# Side-chain edits in a minibinder against a DUF306 protein

The target is a DUF306 domain-containing protein from Alphaproteobacteria.

Target sequence: MRAFLIAAAAMATCITSASAQSRDAFEGTWAFQTSSYGTEQVGAIMSGAAVISRARGGRYTIRLISNERLVNRETGESAFLTARQACTGENSDGQFTISCQMAEPLEGYEADNFVLQQGETDQLVGVLSSNTSSQVTFSRLR

Starting binder sequence: MEISKEEYEELLKKLKKYGIELSEKQLEQLVRFYMTAMEQYGTFTEEDFKMAAAAALFIDENQ

All structures and binding outcomes here are computed predictions, and none has been measured in an experiment.

Mutant 1. As far as binding the target goes, R32Y/F44Y is predicted to be detrimental. In the binder's second helix, Tyr32 lies against target Phe80 just as arginine does. Loop residue 44 only grazes target Arg84, with or without the added hydroxyl. These contacts do not explain the loss, and the starting binder remains the parent sequence.

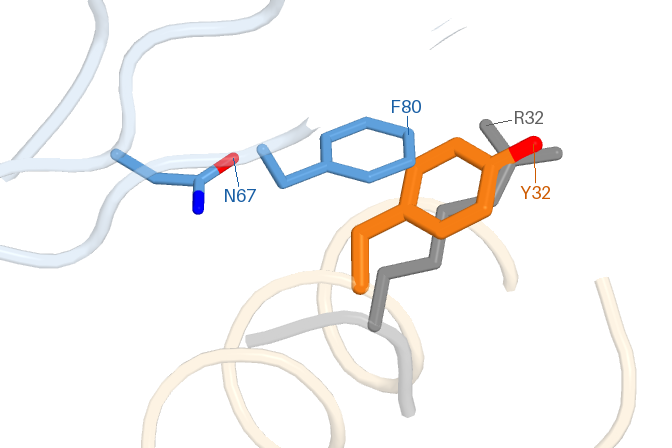
R32Y near target Asn67 and Phe80, with the old side chain in gray, the new one in orange and target residues in blue. These views use one predicted model apiece and draw its polar contacts as dashes; the description keeps to bonds found in a majority of the models.

Mutant 2. With Q29K/R32Q, predicted binding improves. Gln29, in the second helix, has no lasting contact, whereas the longer lysine hydrogen-bonds to target Ser47 and Asn67 and rests against the latter. Gln32 keeps the contact with target Phe80 while shedding a positive charge. Either edit could account for the gain, and both enter the parent sequence.

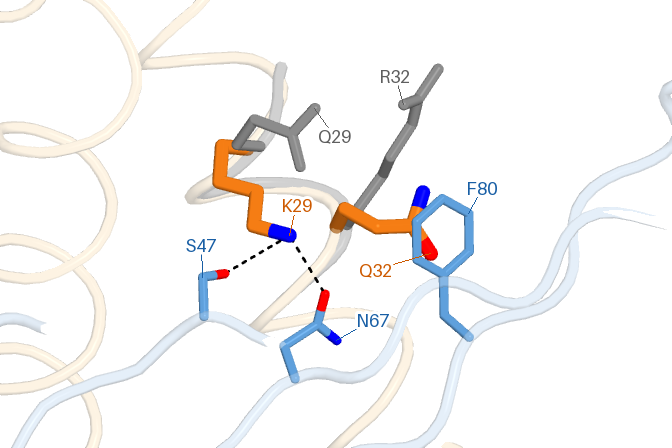
Q29K/R32Q with target Ser47, Asn67 and Phe80.

Mutant 3. In this binder, K29H/M51L is not expected to alter binding appreciably. His29 only brushes target Ser47 and Asn67. In the third helix, Met51 spreads over target Ala49, Ala50, Val51, Arg63, Leu64 and Ile65, while the shorter, branched leucine keeps just Ala49 and Ile65. Unless the edits offset each other, neither lysine's hydrogen bonds nor methionine's reach seems essential. The parent sequence stands.

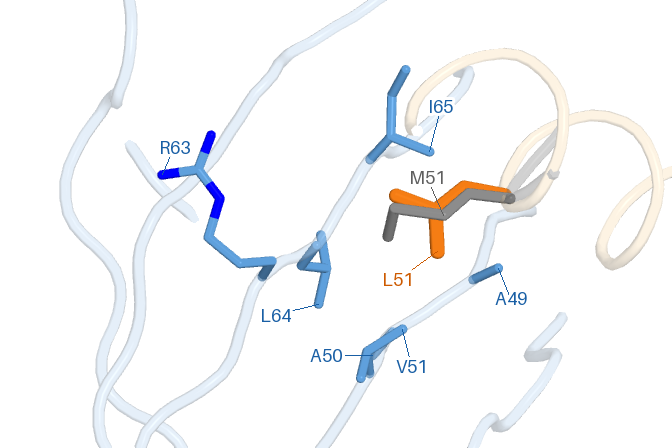
M51L with target Ala49, Ala50, Val51, Arg63, Leu64 and Ile65.

Mutant 4. In the A37T/Y41R variant, the binder's modelled hold on the target is much weaker. Tyr41, in the second helix, hydrogen-bonds to the backbone of target Thr82 and lies against Arg84 and Glu104. Arginine trades that bond for a salt bridge to Glu104, but brings its positive charge close to Arg84, which loses a hydrogen bond to binder Thr43. Repulsion may contribute, although Thr37, which skims target Thr82, cannot be excluded. Both edits are dropped.

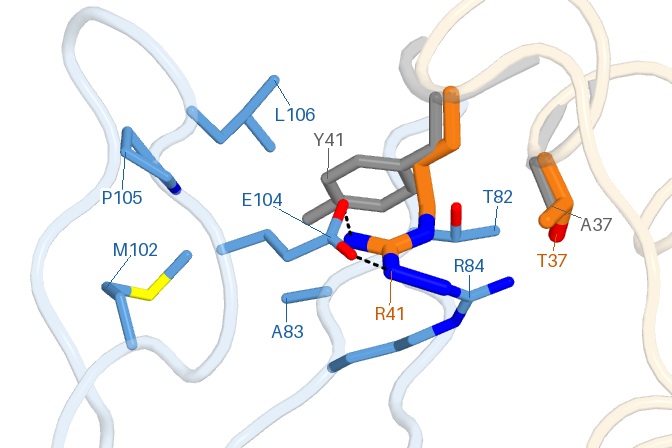
A37T/Y41R near target Thr82, Arg84 and Glu104.

Mutant 5. With T36V/F44L in place, the binder is predicted to fall far short of the parent sequence. No reliable pose emerges, so the new contacts are unknown. Thr36, in the second helix, normally sits against target Phe80, Leu81 and Thr82, and valine has a similar shape without the hydroxyl. Phe44 scarcely meets the target but might support the binder's fold. Neither edit is kept.

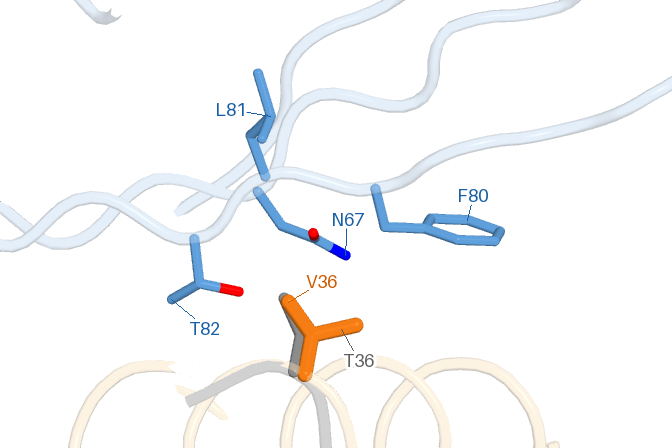
T36V with target Asn67, Phe80, Leu81 and Thr82.

Mutant 6. Taken as a pair, E21D/Y41N appears to disfavor predicted binding strongly, and its placement on the target is uncertain. Binder Glu21 is a loop residue with no regular contact, so suspicion falls more on position 41. Asparagine is probably too short to replace the ring that spans target Arg84 and Glu104. The parent sequence is unchanged.

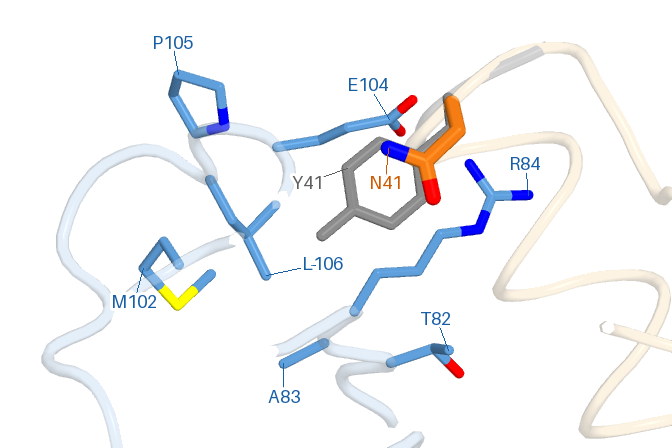
Y41N, overlaid on the earlier design's pose, near target Thr82, Arg84 and Glu104.

Mutant 7. As far as predicted binding goes, Y41W/I59V is about neutral. Trp41 lacks tyrosine's hydrogen bond but covers target Thr82, Ala83, Arg84 and Glu104. Val59, in the third helix, retains a glancing contact with target Gln33 and loses one with Ser47. A broad aromatic face at position 41 may therefore matter more than the hydroxyl. The edits are not carried forward.

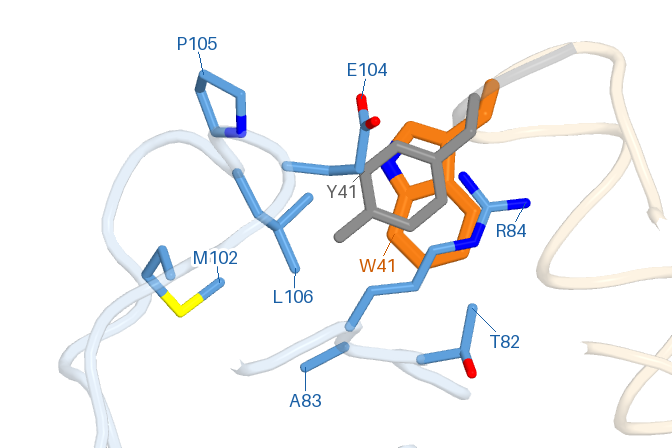
Y41W with target Thr82, Ala83, Arg84 and Glu104.

Mutant 8. With Q32G/F58L, computed binding weakens sharply. Glycine gives up the contact with target Phe80, and its flexibility may loosen the second helix, where Lys29 also loses its bond to target Asn67. In the third helix, leucine keeps Phe58's contacts with target Ala31 and Ser139, exchanging Phe32 and Gln33 for Leu141. This mutant cannot separate the two effects and is set aside.

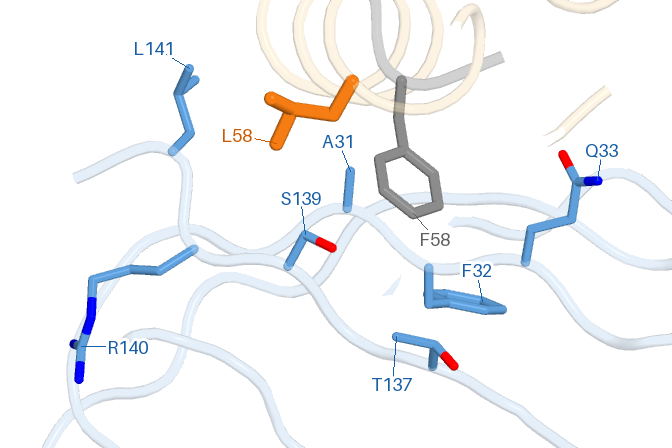
F58L near target Ala31, Phe32, Gln33, Ser139 and Leu141.

Mutant 9. In this binder, K29R/F33W leaves predicted binding much as it is. Arg29 forfeits the bonds to target Ser47 and Asn67 and approaches the like-charged Arg69. In the same helix, Trp33 keeps phenylalanine's contacts with target Ile65, Ser66 and Asn67, and swaps Thr82 for Gly48. This patch seems to have room for a larger ring, but the parent sequence stays.

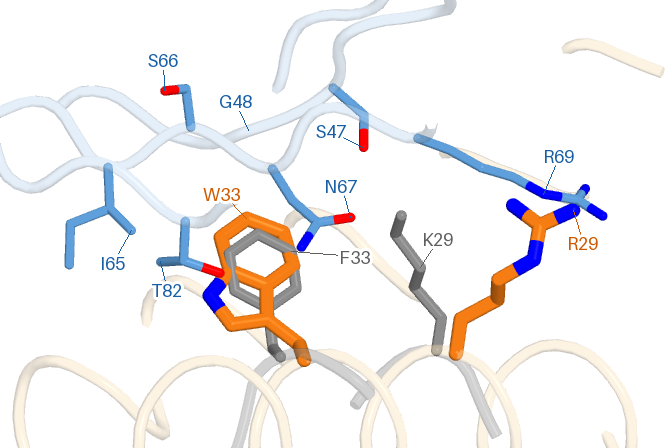
K29R/F33W near target Ser47, Gly48, Ile65, Asn67 and Arg69.

Mutant 10. In the M51L/F58L variant, the binder's predicted hold on the target is stronger. Leu51 touches target Ala49, Ala50 and Ile65, Leu58 rests on Ala31, and binder Asp48 gains packing against target Arg84. Both leucines contact less than the residues they replace, so contact area does not explain the gain; their compact, helix-favoring side chains may simply fit better. The result also makes Q32G the likelier liability in mutant 8. Both edits join the parent sequence.

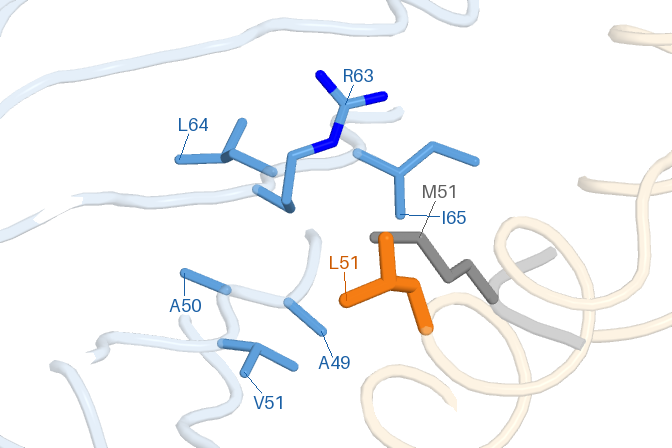
M51L near target Ala49, Ala50 and Ile65.

Mutant 11. With F33H/Y41R in place, the binder is expected to underperform the parent sequence badly, and it finds no dependable pose. Histidine puts a polar ring where Phe33 meets target Ile65 and Asn67. Arginine again replaces the ring beside target Arg84. The echo of mutant 4 points toward Y41R without clearing F33H, and both are discarded.

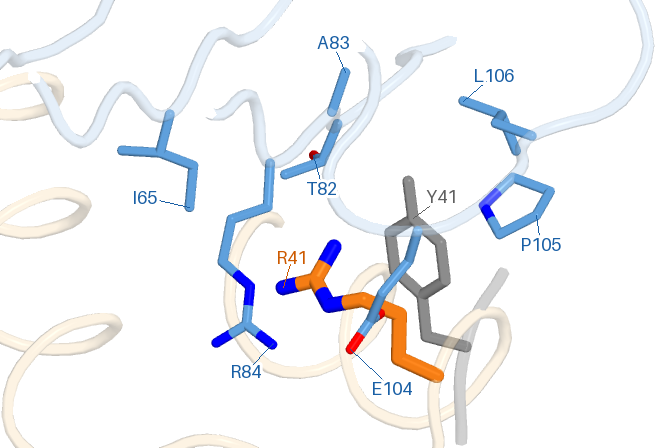
Y41R near target Thr82, Arg84 and Glu104.

Mutant 12. Taken together, the edits Q40L/Y41M appear to disfavor modelled binding heavily, leaving the pose unresolved. Gln40, in the second helix, lies against target Leu81, Thr82 and Leu106 and, like Tyr41, hydrogen-bonds to the Thr82 backbone. Neither new side chain can donate such a bond, and methionine also lacks a ring. Losing both polar anchors plausibly explains the result. The parent sequence stands.

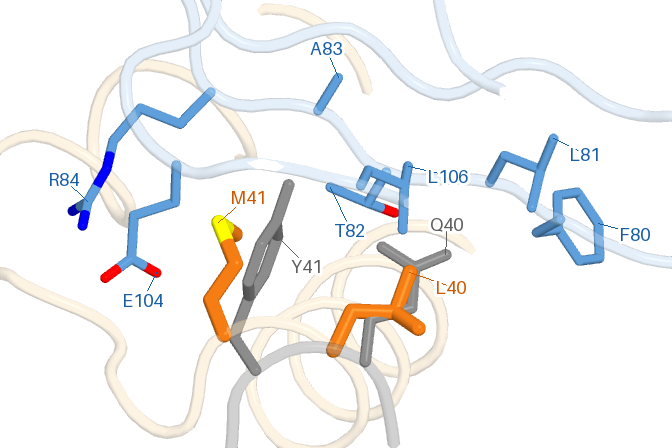
Q40L/Y41M near target Leu81, Thr82, Arg84, Glu104 and Leu106.

Mutant 13. As far as binding the target goes, F44A/A54T is computed to be very detrimental. In the third helix, Thr54 turns alanine's light contacts with target Thr29, Ala49 and Leu141 into firmer ones. Ala44 still grazes target Arg84, but neighboring binder Thr43 loses a hydrogen bond to it. Removing the ring may unsettle the loop, or threonine may crowd the interface. Neither edit is retained.

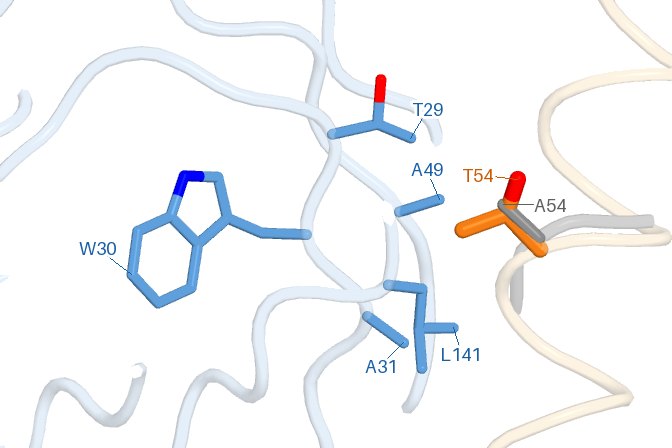
A54T with target Thr29, Trp30, Ala31, Ala49 and Leu141.

Mutant 14. With K29I/Q40E, predicted binding weakens. Ile29 cannot hydrogen-bond to target Ser47 or Asn67 and makes no lasting contact, though losing those bonds is tolerated in mutants 3 and 9. Glu40 is modelled with all of glutamine's contacts, yet a charged carboxylate may be poorly suited beside target Leu81 and Leu106. The cause is unclear, and the edits are dropped.

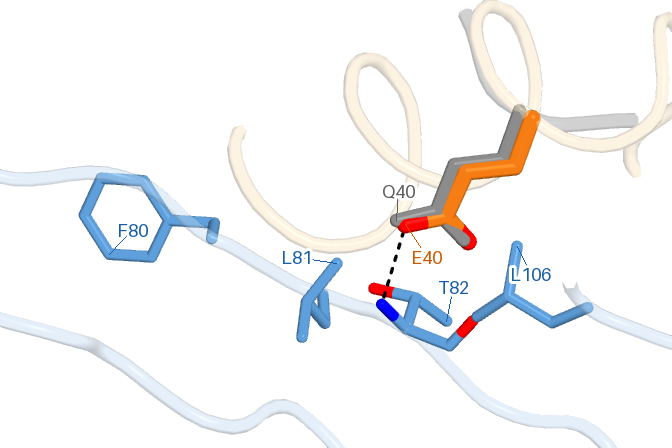
Q40E with target Phe80, Leu81, Thr82 and Leu106.

Mutant 15. In this binder, E24K/A52L reduces predicted binding. Position 24, in the second helix, stays clear of the target with either charge. In the third helix, Leu52 presses on target Ile65, which alanine only skims. Meanwhile binder Phe33 loses Ile65, and Lys29 loses its bonds to target Ser47 and Asn67. The added bulk seems to displace existing contacts, and the parent sequence stays.

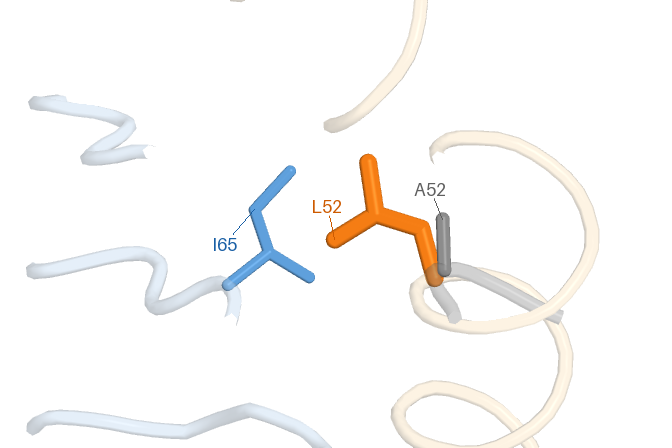
A52L beside target Ile65.

Mutant 16. In the A52L/E61D variant, the binder's computed hold on the target is weaker. Position 61, late in the third helix, makes no regular contact as either acid. Leu52 again meets target Ile65, and binder Lys29 and Phe33 suffer the same losses. Repetition with a different partner edit strengthens the inference that position 52 needs to stay small. Neither edit is kept.

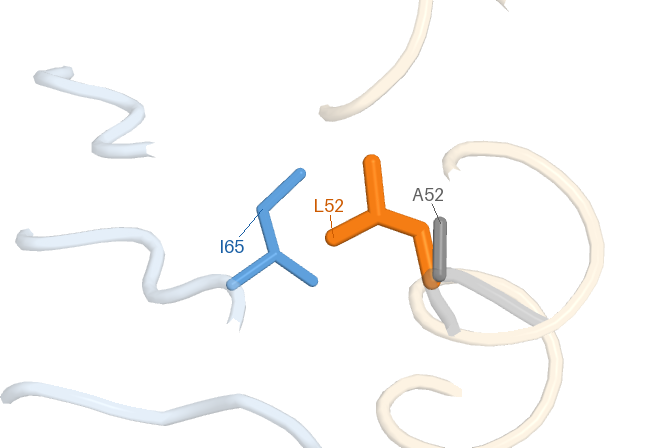
A52L with target Ile65.

Mutant 17. With S23K/A54M in place, the binder is predicted to underperform the parent sequence. Loop position 23 remains off the interface. Met54 settles against target Thr29 and Leu141, while binder Lys29 loses its bond to target Ser47. As in mutant 13, enlarging Ala54 adds local contact without a predicted benefit, hinting that space here is limited. The mutant is set aside.

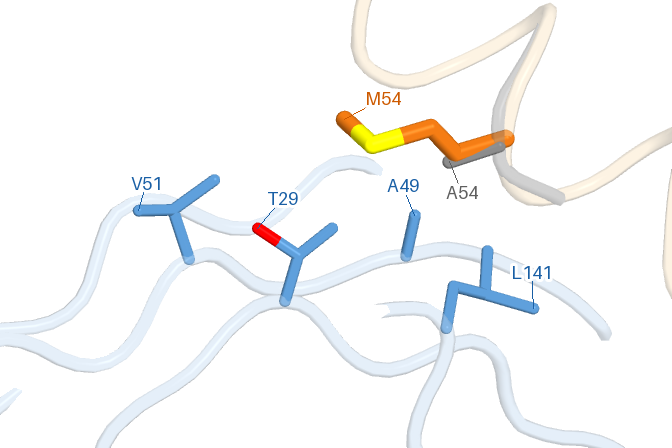
A54M with target Thr29, Ala49, Val51 and Leu141.

Mutant 18. Taken as a pair, A37K/E61R appears to disfavor computed binding strongly. Arg61 stays off the target, while Lys37 lies against target Thr82 and forms a salt bridge with Glu104. Target Arg84 gains contacts with binder Glu47 and Leu51, but loses the Tyr41 ring and its hydrogen bonds to Thr43. As in mutant 4, a new bridge to Glu104 seems poor compensation for disturbing Arg84. Both edits are discarded.

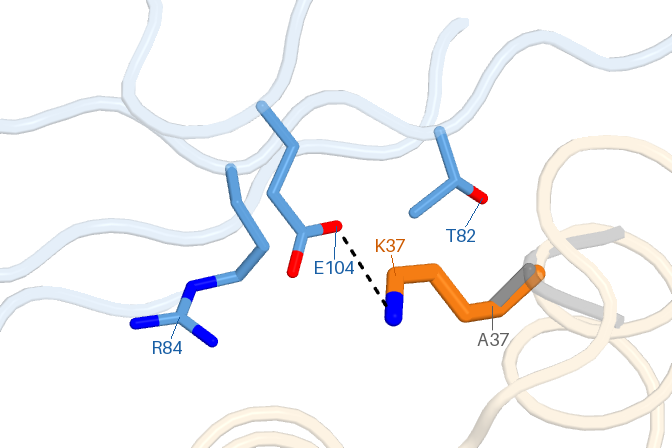
A37K with target Thr82, Arg84 and Glu104.

Mutant 19. As far as binding the target goes, F33I/E61F is predicted to be beneficial. Ile33 keeps the contact with target Asn67 but not Ile65, and Phe61 has no steady partner on the target. Binder Leu51 gains target Arg63, while Lys29, Gln40 and Asp48 each give up a contact. These shifts offer no clear explanation, and neither edit can be credited alone. Both are carried forward.

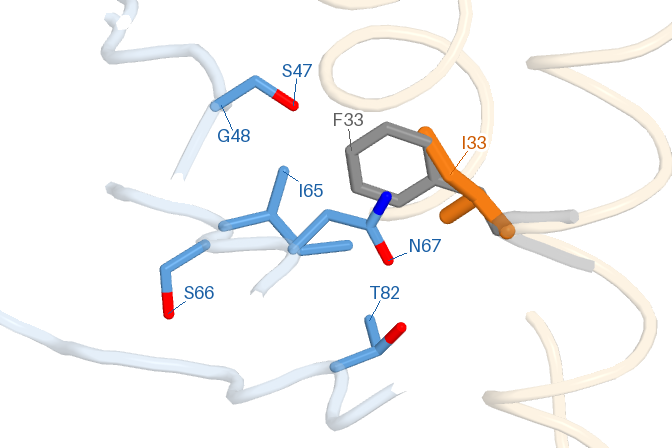
F33I near target Ile65, Ser66, Asn67 and Thr82.

The best design overall is mutant 19, which carries Q29K/R32Q/F33I/M51L/F58L/E61F and is predicted to bind far better than the starting binder, in a confidently modelled pose.

Final binder sequence: MEISKEEYEELLKKLKKYGIELSEKQLEKLVQIYMTAMEQYGTFTEEDFKLAAAAALLIDFNQ

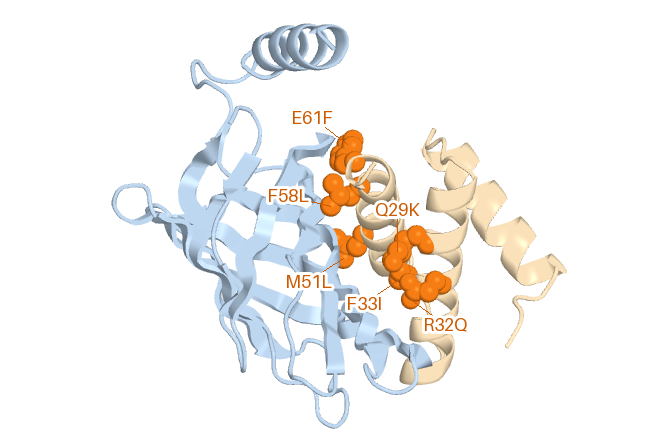
The final complex, with the target in pale blue, the binder in pale orange and side chains that differ from the start as orange spheres.

The predictions favor a binder that preserves the network around target Thr82 and Arg84. Binder Gln40 and Tyr41 hydrogen-bond to the Thr82 backbone, Thr36 fits against target Phe80 to Thr82, and Thr43 hydrogen-bonds to Arg84. Binder Asp48 and Glu47 supply negative charges for target Arg84 and Arg63, respectively. Position 41 seems to need a large aromatic ring, either tyrosine or tryptophan.

Elsewhere, they favor medium-sized aliphatic side chains: binder Leu51 over target Ala49, Ala50 and Arg63 to Ile65, Leu57 on Leu141, Leu58 on Ala31 and Phe32, and Ile33 on Asn67. Binder Gln32 adds a neutral hydrogen bond to target Asn67 while resting on Phe80. Lys29 and Phe61 accompany predicted gains, but their individual roles are unresolved.

Since every edit comes paired with another, the cautions are inferences. The predictions favor keeping Phe44 and the small alanines at binder positions 37, 52 and 54. They argue against glycine at position 32, non-aromatic residues at position 41, and positive charges that reach target Glu104 at the expense of the contacts around Arg84.